Client: The target is a bacterial DUF7736 domain-containing protein.

Target sequence: MTKNEGAIISAYTGKLIGNFDDFHAYAEKKIGRPILTFEFSREKIWKELKEKTESDFLKVVRNLQ

Starting binder sequence: SMTIQEILDEIEKTIDRIMAVYKSIKAKAKSGEKKYSKKQIAEAKEAAKQIGALAMAKKSAQEEGDKKQLEIVLGKLQQQLQILINLNN

This is the structural model for those sequences.
Amino acid sequence: MTKNEGAIISAYTGKLIGNFDDFHAYAEKKIGRPILTFEFSREKIWKELKEKTESDFLKVVRNLQ
Amino acid sequence: SMTIQEILDEIEKTIDRIMAVYKSIKAKAKSGEKKYSKKQIAEAKEAAKQIGALAMAKKSAQEEGDKKQLEIVLGKLQQQLQILINLNN
């Protein structure tokens, strides 16, 4: 599993796979703004992340064996 | 012993305190009120990283109803709060 695939799965599911820094960078890219780490304790960011990362997540799932 | 909801409430309170202390550190560094070494800045950033990972662990534990894991998350958050309080002094 690549660092990018781990970050995508982490953002879509909310379960951290891989390191937090890679996930955090990916999440900020998908949301389009800086994200304070404390925001990950709130449901609002997870709703946005799920919506914005679903396409990437489905690609990851399709490419798995 | 605390109920799951009481633990969740304490986690939220702890995160709020962490946020306030972290913002104070950033303000002091920006204004020049306190000069932080590169090592101290790295310590604050590592604490913020740990808090992010702990927020995700809290989310998973809450969804599973895992009281024991929530207690662990709370304790670790309190440790990060103390690290930040020490940097803020």

Consultant: Every structure and binding effect discussed here is a computational prediction, not a measurement.

Client: The binder's M56, on helix 2, nestles against the target's G14, L16, F20, F23 and W46. Is predicted binding worse or better with M56N?

Consultant: Far worse, so the starting design remains the parent. The variant cannot be placed reliably on the target. Those residues form a largely hydrophobic pocket, and asparagine is probably too short and polar to fill it.

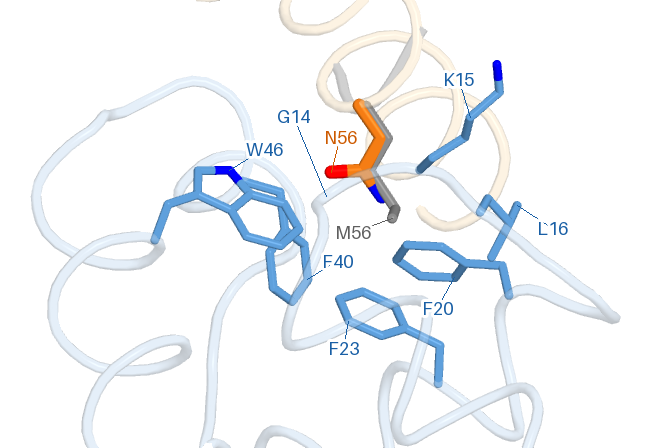
M56N laid onto the parent's pose, with the old side chain gray, the new one orange and target residues, including L16, F20, F23 and W46, blue. Here and below, any dashes link polar atoms that lie close in one sampled model; the text follows the consensus of the predictions, so the two can differ.

Client: A53, also on helix 2, touches the target's F20. How would binding shift if the binder took on A53I?

Consultant: It is predicted to strengthen greatly, and this variant becomes the parent. Isoleucine keeps the F20 contact and also reaches the target's L16, likely burying hydrophobic surface that alanine is too small to cover.

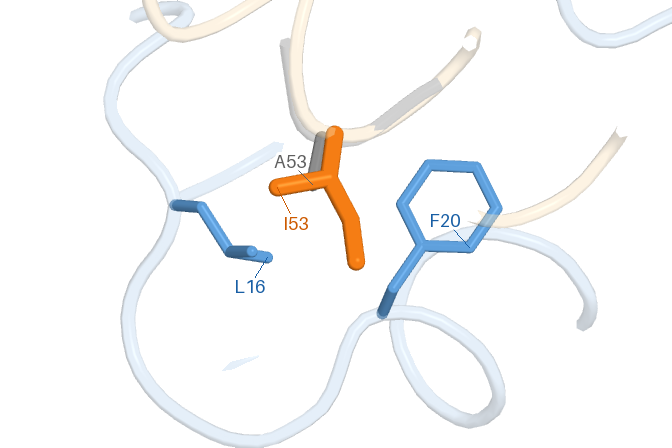
A53I beside the target's L16 and F20.

Client: Farther along helix 2, E63 only grazes the target's K15. In the model, does E63A tighten or loosen the complex?

Consultant: Neither; the modelled complex is about as tight, and the parent stays. Alanine makes no consistent target contact, which suggests that the glutamate's brush with K15 contributes little.

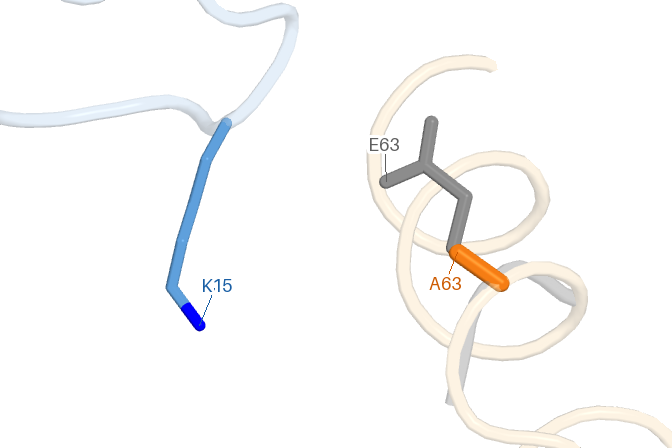
E63A near the target's K15.

Client: The binder's K59, on helix 2, lies against the target's G14 and W46. Should I expect K59L to leave binding intact, or change it?

Consultant: Expect it to stay intact, so the parent keeps K59. Leucine contacts the target's S41 and W46. It may be standing in for the hydrocarbon stretch of lysine, with the charge mattering little.

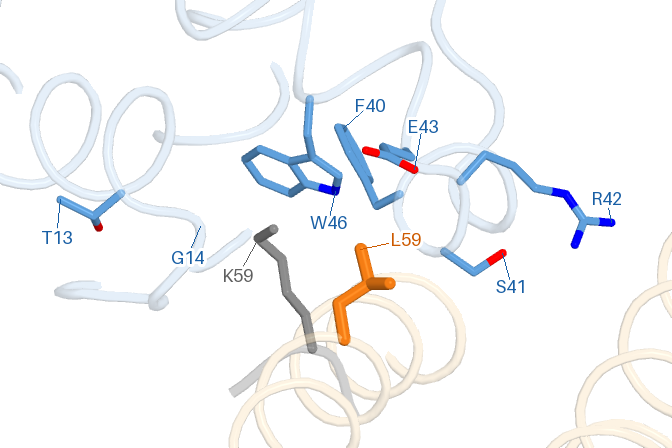
K59L with target residues including G14, S41, E43 and W46.

Client: On helix 1, I15 rests against the target's S41. Should I15V be considered a gain-of-binding variant?

Consultant: No, the predicted effect is neutral, and I15 stays. Valine still meets S41, so isoleucine's extra carbon seems dispensable here.

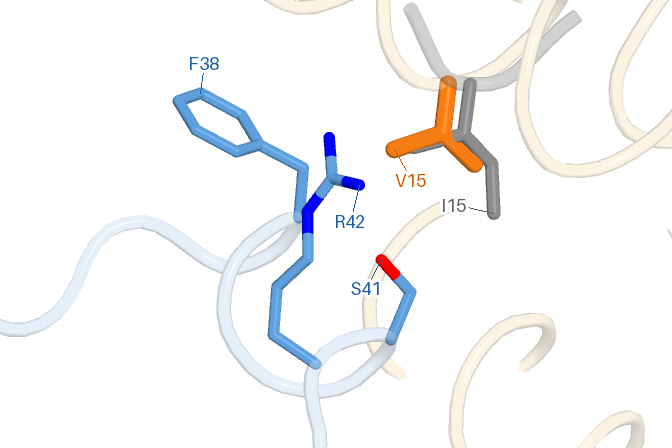
I15V with the target's F38, S41 and R42.

Client: Back to the binder's M56, in the pocket formed by the target's G14, L16, F20, F23 and W46. Is predicted binding worse or better with M56I?

Consultant: Neither; it is essentially unchanged, and methionine stays. Isoleucine loses G14 but holds the other four, apparently supplying enough hydrophobic bulk despite its branched shape.

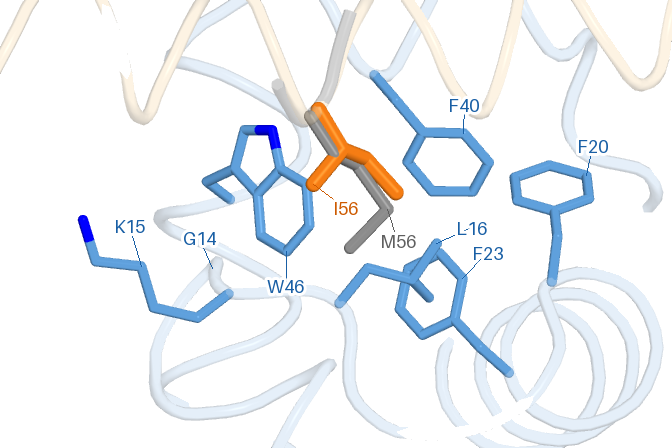
M56I among target residues including L16, F20, F23 and W46.

Client: How would binding shift if that same pocket methionine became leucine, M56L?

Consultant: It is not expected to shift, so the parent stands. Leucine touches the target's L16, F23, F40 and W46, giving up G14 and F20, and the binder's K49 also comes away from F20. The pocket seems to accept several arrangements of a nonpolar side chain this size.

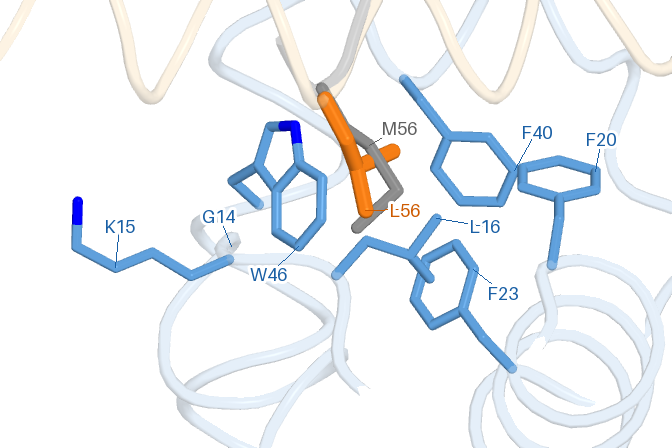
M56L among target residues including L16, F23, F40 and W46.

Client: K59 in the parent still leans on the target's G14 and W46. In the model, does K59R tighten or loosen the complex?

Consultant: Neither, so lysine is retained. Arginine lies against W46 and forms a salt bridge with the target's E43, without predicted benefit. Lysine, leucine and arginine all reach W46, which may be why they perform alike.

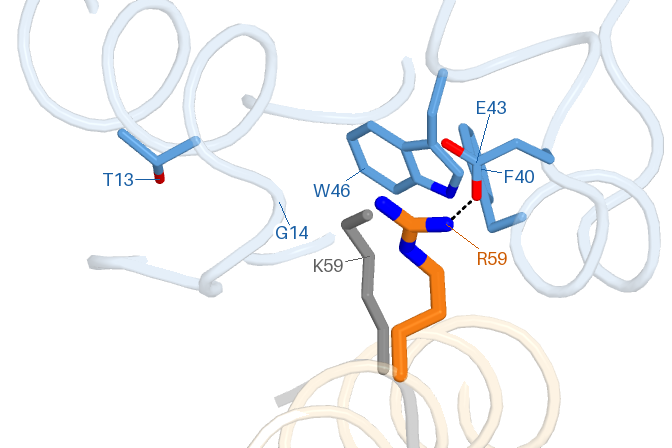
K59R with target residues including G14, E43 and W46.

Client: The binder's M56 has three aromatic neighbours in the target, F20, F23 and W46. Should I expect M56Y to leave binding intact, or change it?

Consultant: Expect a large change for the worse; the parent keeps methionine. Tyrosine hydrogen-bonds to the backbone of the target's S10 and touches S10, G14, K15, L16, F23 and W46, but both it and the binder's K49 lose F20. The rigid ring and its hydroxyl probably fit the pocket poorly, at a cost that one hydrogen bond cannot repay.

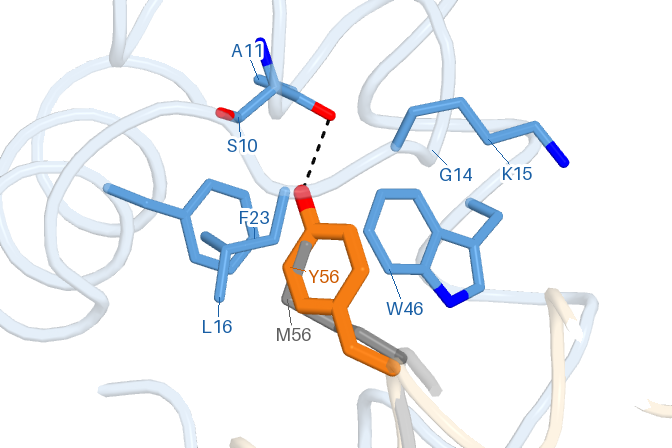
M56Y with target residues including S10, L16, F23 and W46.

Client: G52, on helix 2, sits just within reach of the target's F20, T37 and F40. Should G52F be considered a gain-of-binding variant?

Consultant: No, it loses a great deal of predicted binding, and glycine stays. No dependable bound arrangement emerges. The helix likely passes so close to the target here that a phenyl ring has no room.

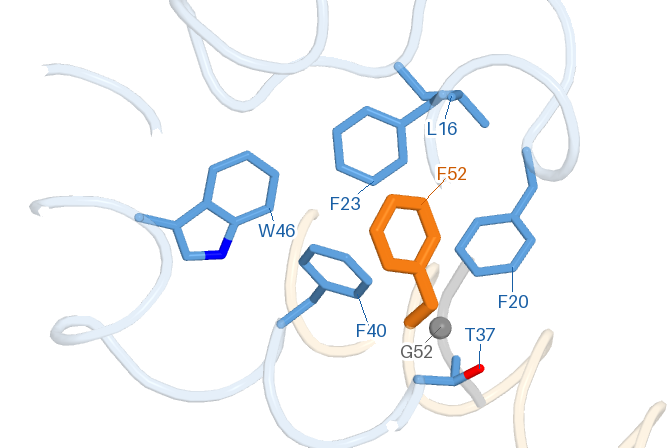
G52F with target residues including F20, T37 and F40.

Client: E63K reverses the charge where the binder skims the target's K15. Is predicted binding worse or better?

Consultant: Neither; it is about the same, and E63 remains. The lysine has no persistent target contact and can presumably turn away from K15. As with alanine, the result suggests that charge here matters little.

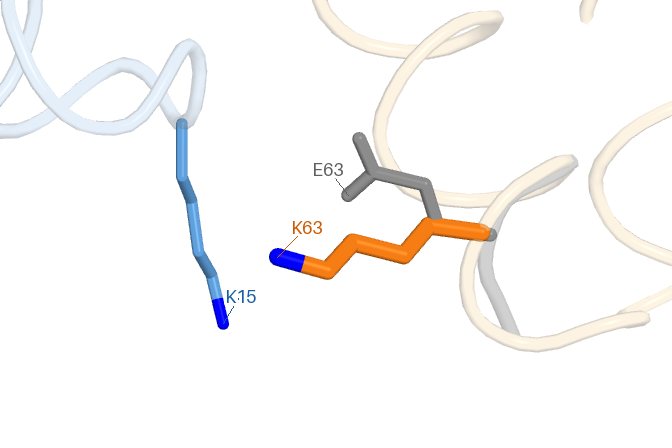
E63K near the target's K15.

Client: The parent's I53 covers the target's L16 and F20. How would binding shift with I53V?

Consultant: Predicted binding hardly moves, so isoleucine is kept. Valine reaches both residues too, suggesting that a modest branched side chain is enough to bridge them.

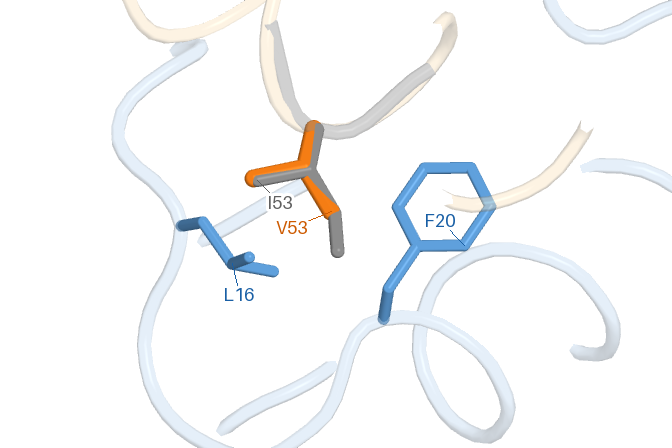
I53V beside the target's L16 and F20.

Client: E12, on helix 1, pairs with the target's R42 in the starting design but has no stable contact in the parent. In the model, does E12Q tighten or loosen the complex?

Consultant: It tightens the modelled complex, and E12Q joins A53I in the new parent. Glutamine hydrogen-bonds to the target's S41. A neutral amide can both donate and accept hydrogen bonds and sheds water more easily than a carboxylate, which may suit this spot.

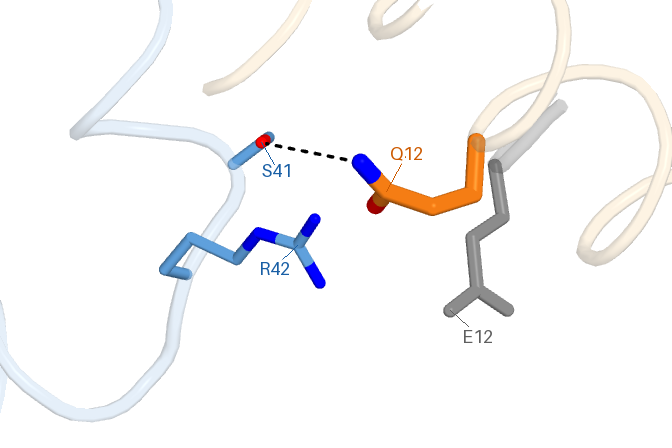
E12Q with the target's S41 and R42.

Client: M56E replaces the methionine lying among the target's G14, L16, F20, F23 and W46. Should I expect it to leave binding intact, or change it?

Consultant: Expect it to change much for the worse, so the parent is unaltered. The binder no longer settles into a credible position. Glutamate is close to methionine in length, so the likely problem is burying a charge in a hydrophobic pocket.

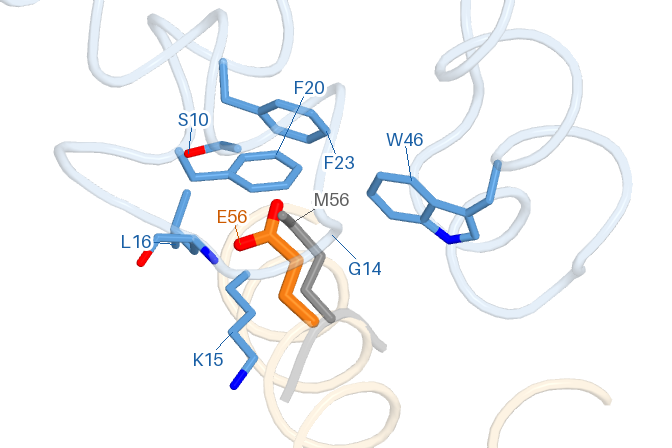
M56E laid onto the parent's pose, with target residues including L16, F20, F23 and W46.

Client: With methionine still making those five contacts, should M56V be considered a gain-of-binding variant?

Consultant: No, it is predicted to lose binding and is set aside. Valine touches the target's L16, F23, F40 and W46, and the binder's K58 gains a hydrogen bond to the backbone of the target's S41. Leucine meets the same pocket residues without penalty, so the contacts alone do not explain the loss. The smaller valine probably fills the space less completely.

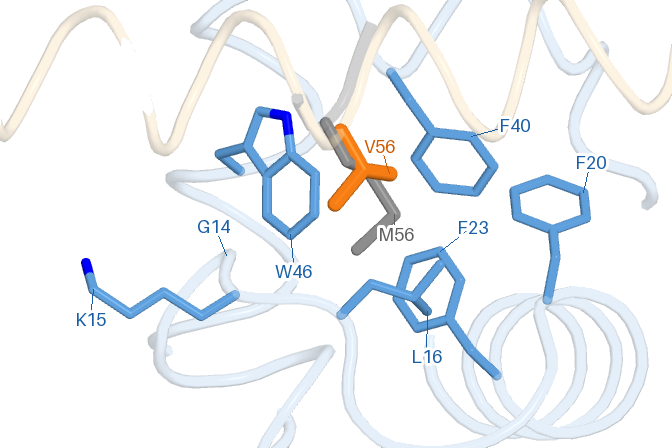
M56V among target residues including L16, F23, F40 and W46.

Client: I51, on helix 2, presses against the target's F38. Is predicted binding worse or better with I51W?

Consultant: Far worse, and isoleucine stays. Tryptophan makes only glancing contact with the target's T37 and F38, and the binder's Q12 loses its hydrogen bond to S41. The large ring may not fit beside F38, disturbing how both helices sit.

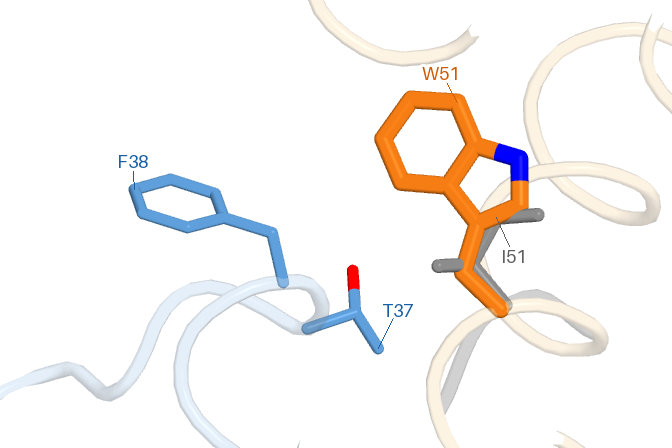
I51W with the target's T37 and F38.

Client: I18, on helix 1, touches the target's F38 in the starting design but makes no lasting contact in the parent. How would binding shift with I18G?

Consultant: It is predicted to strengthen, and the substitution is carried forward. Glycine itself scarcely meets F38, but the binder's I15 and Y22 now settle against that ring, and Q12 against the target's R42. The benefit looks indirect: removing bulk may let helix 1 seat more closely, outweighing glycine's usual cost to a helix.

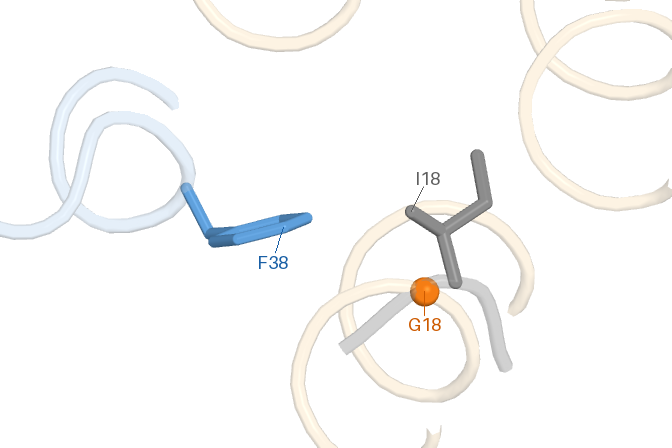
I18G near the target's F38.

Client: The binder's K23, on helix 1, lightly brushes the target's L36. In the model, does K23R tighten or loosen the complex?

Consultant: Neither; modelled binding is about the same, and lysine stays. Arginine is just as marginal against L36, so this exchange of positive side chains probably lies too far out to matter.

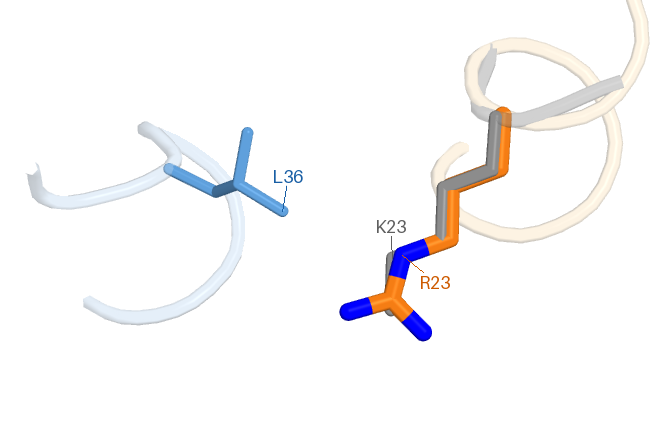
K23R near the target's L36.

Client: Which design comes out best overall?

Consultant: The one carrying E12Q, I18G and A53I. It is predicted to bind far better than the starting design, and its interface is modelled with confidence.

Its sequence: SMTIQEILDEIQKTIDRGMAVYKSIKAKAKSGEKKYSKKQIAEAKEAAKQIGILAMAKKSAQEEGDKKQLEIVLGKLQQQLQILINLNN

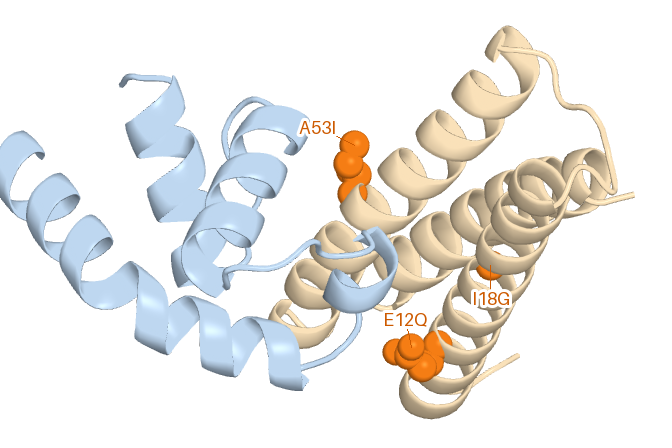
The whole final complex, with the target pale blue, the binder pale orange and the substitutions E12Q, I18G and A53I as orange spheres.

Client: What does this target want from a binder?

Consultant: The predictions favor well-fitted hydrophobic contact in two places. One is the pocket around the target's L16, F20, F23 and W46. There, binder position 56 does best with methionine, isoleucine or leucine, and position 53 with isoleucine or valine. Position 52 favors glycine over phenylalanine, probably for lack of space.

The other is the target's F38, surrounded by the binder's I15, M19, Y22, A48 and I51, where glycine at 18 appears to help the neighbours close in. Nearby, the predictions favor glutamine at 12, hydrogen-bonded to the target's S41.

Salt bridges border these patches in the final model, joining the binder's D16, K49, K59 and E63 to the target's R42, D21, E43 and K15, respectively. No variant tests the first two, and the substitutions at 59 and 63 make little predicted difference.

The predictions argue against polar, charged or undersized side chains at 56, and against large aromatic rings at 51, 52 or 56, even though the target surface facing them is itself rich in aromatics.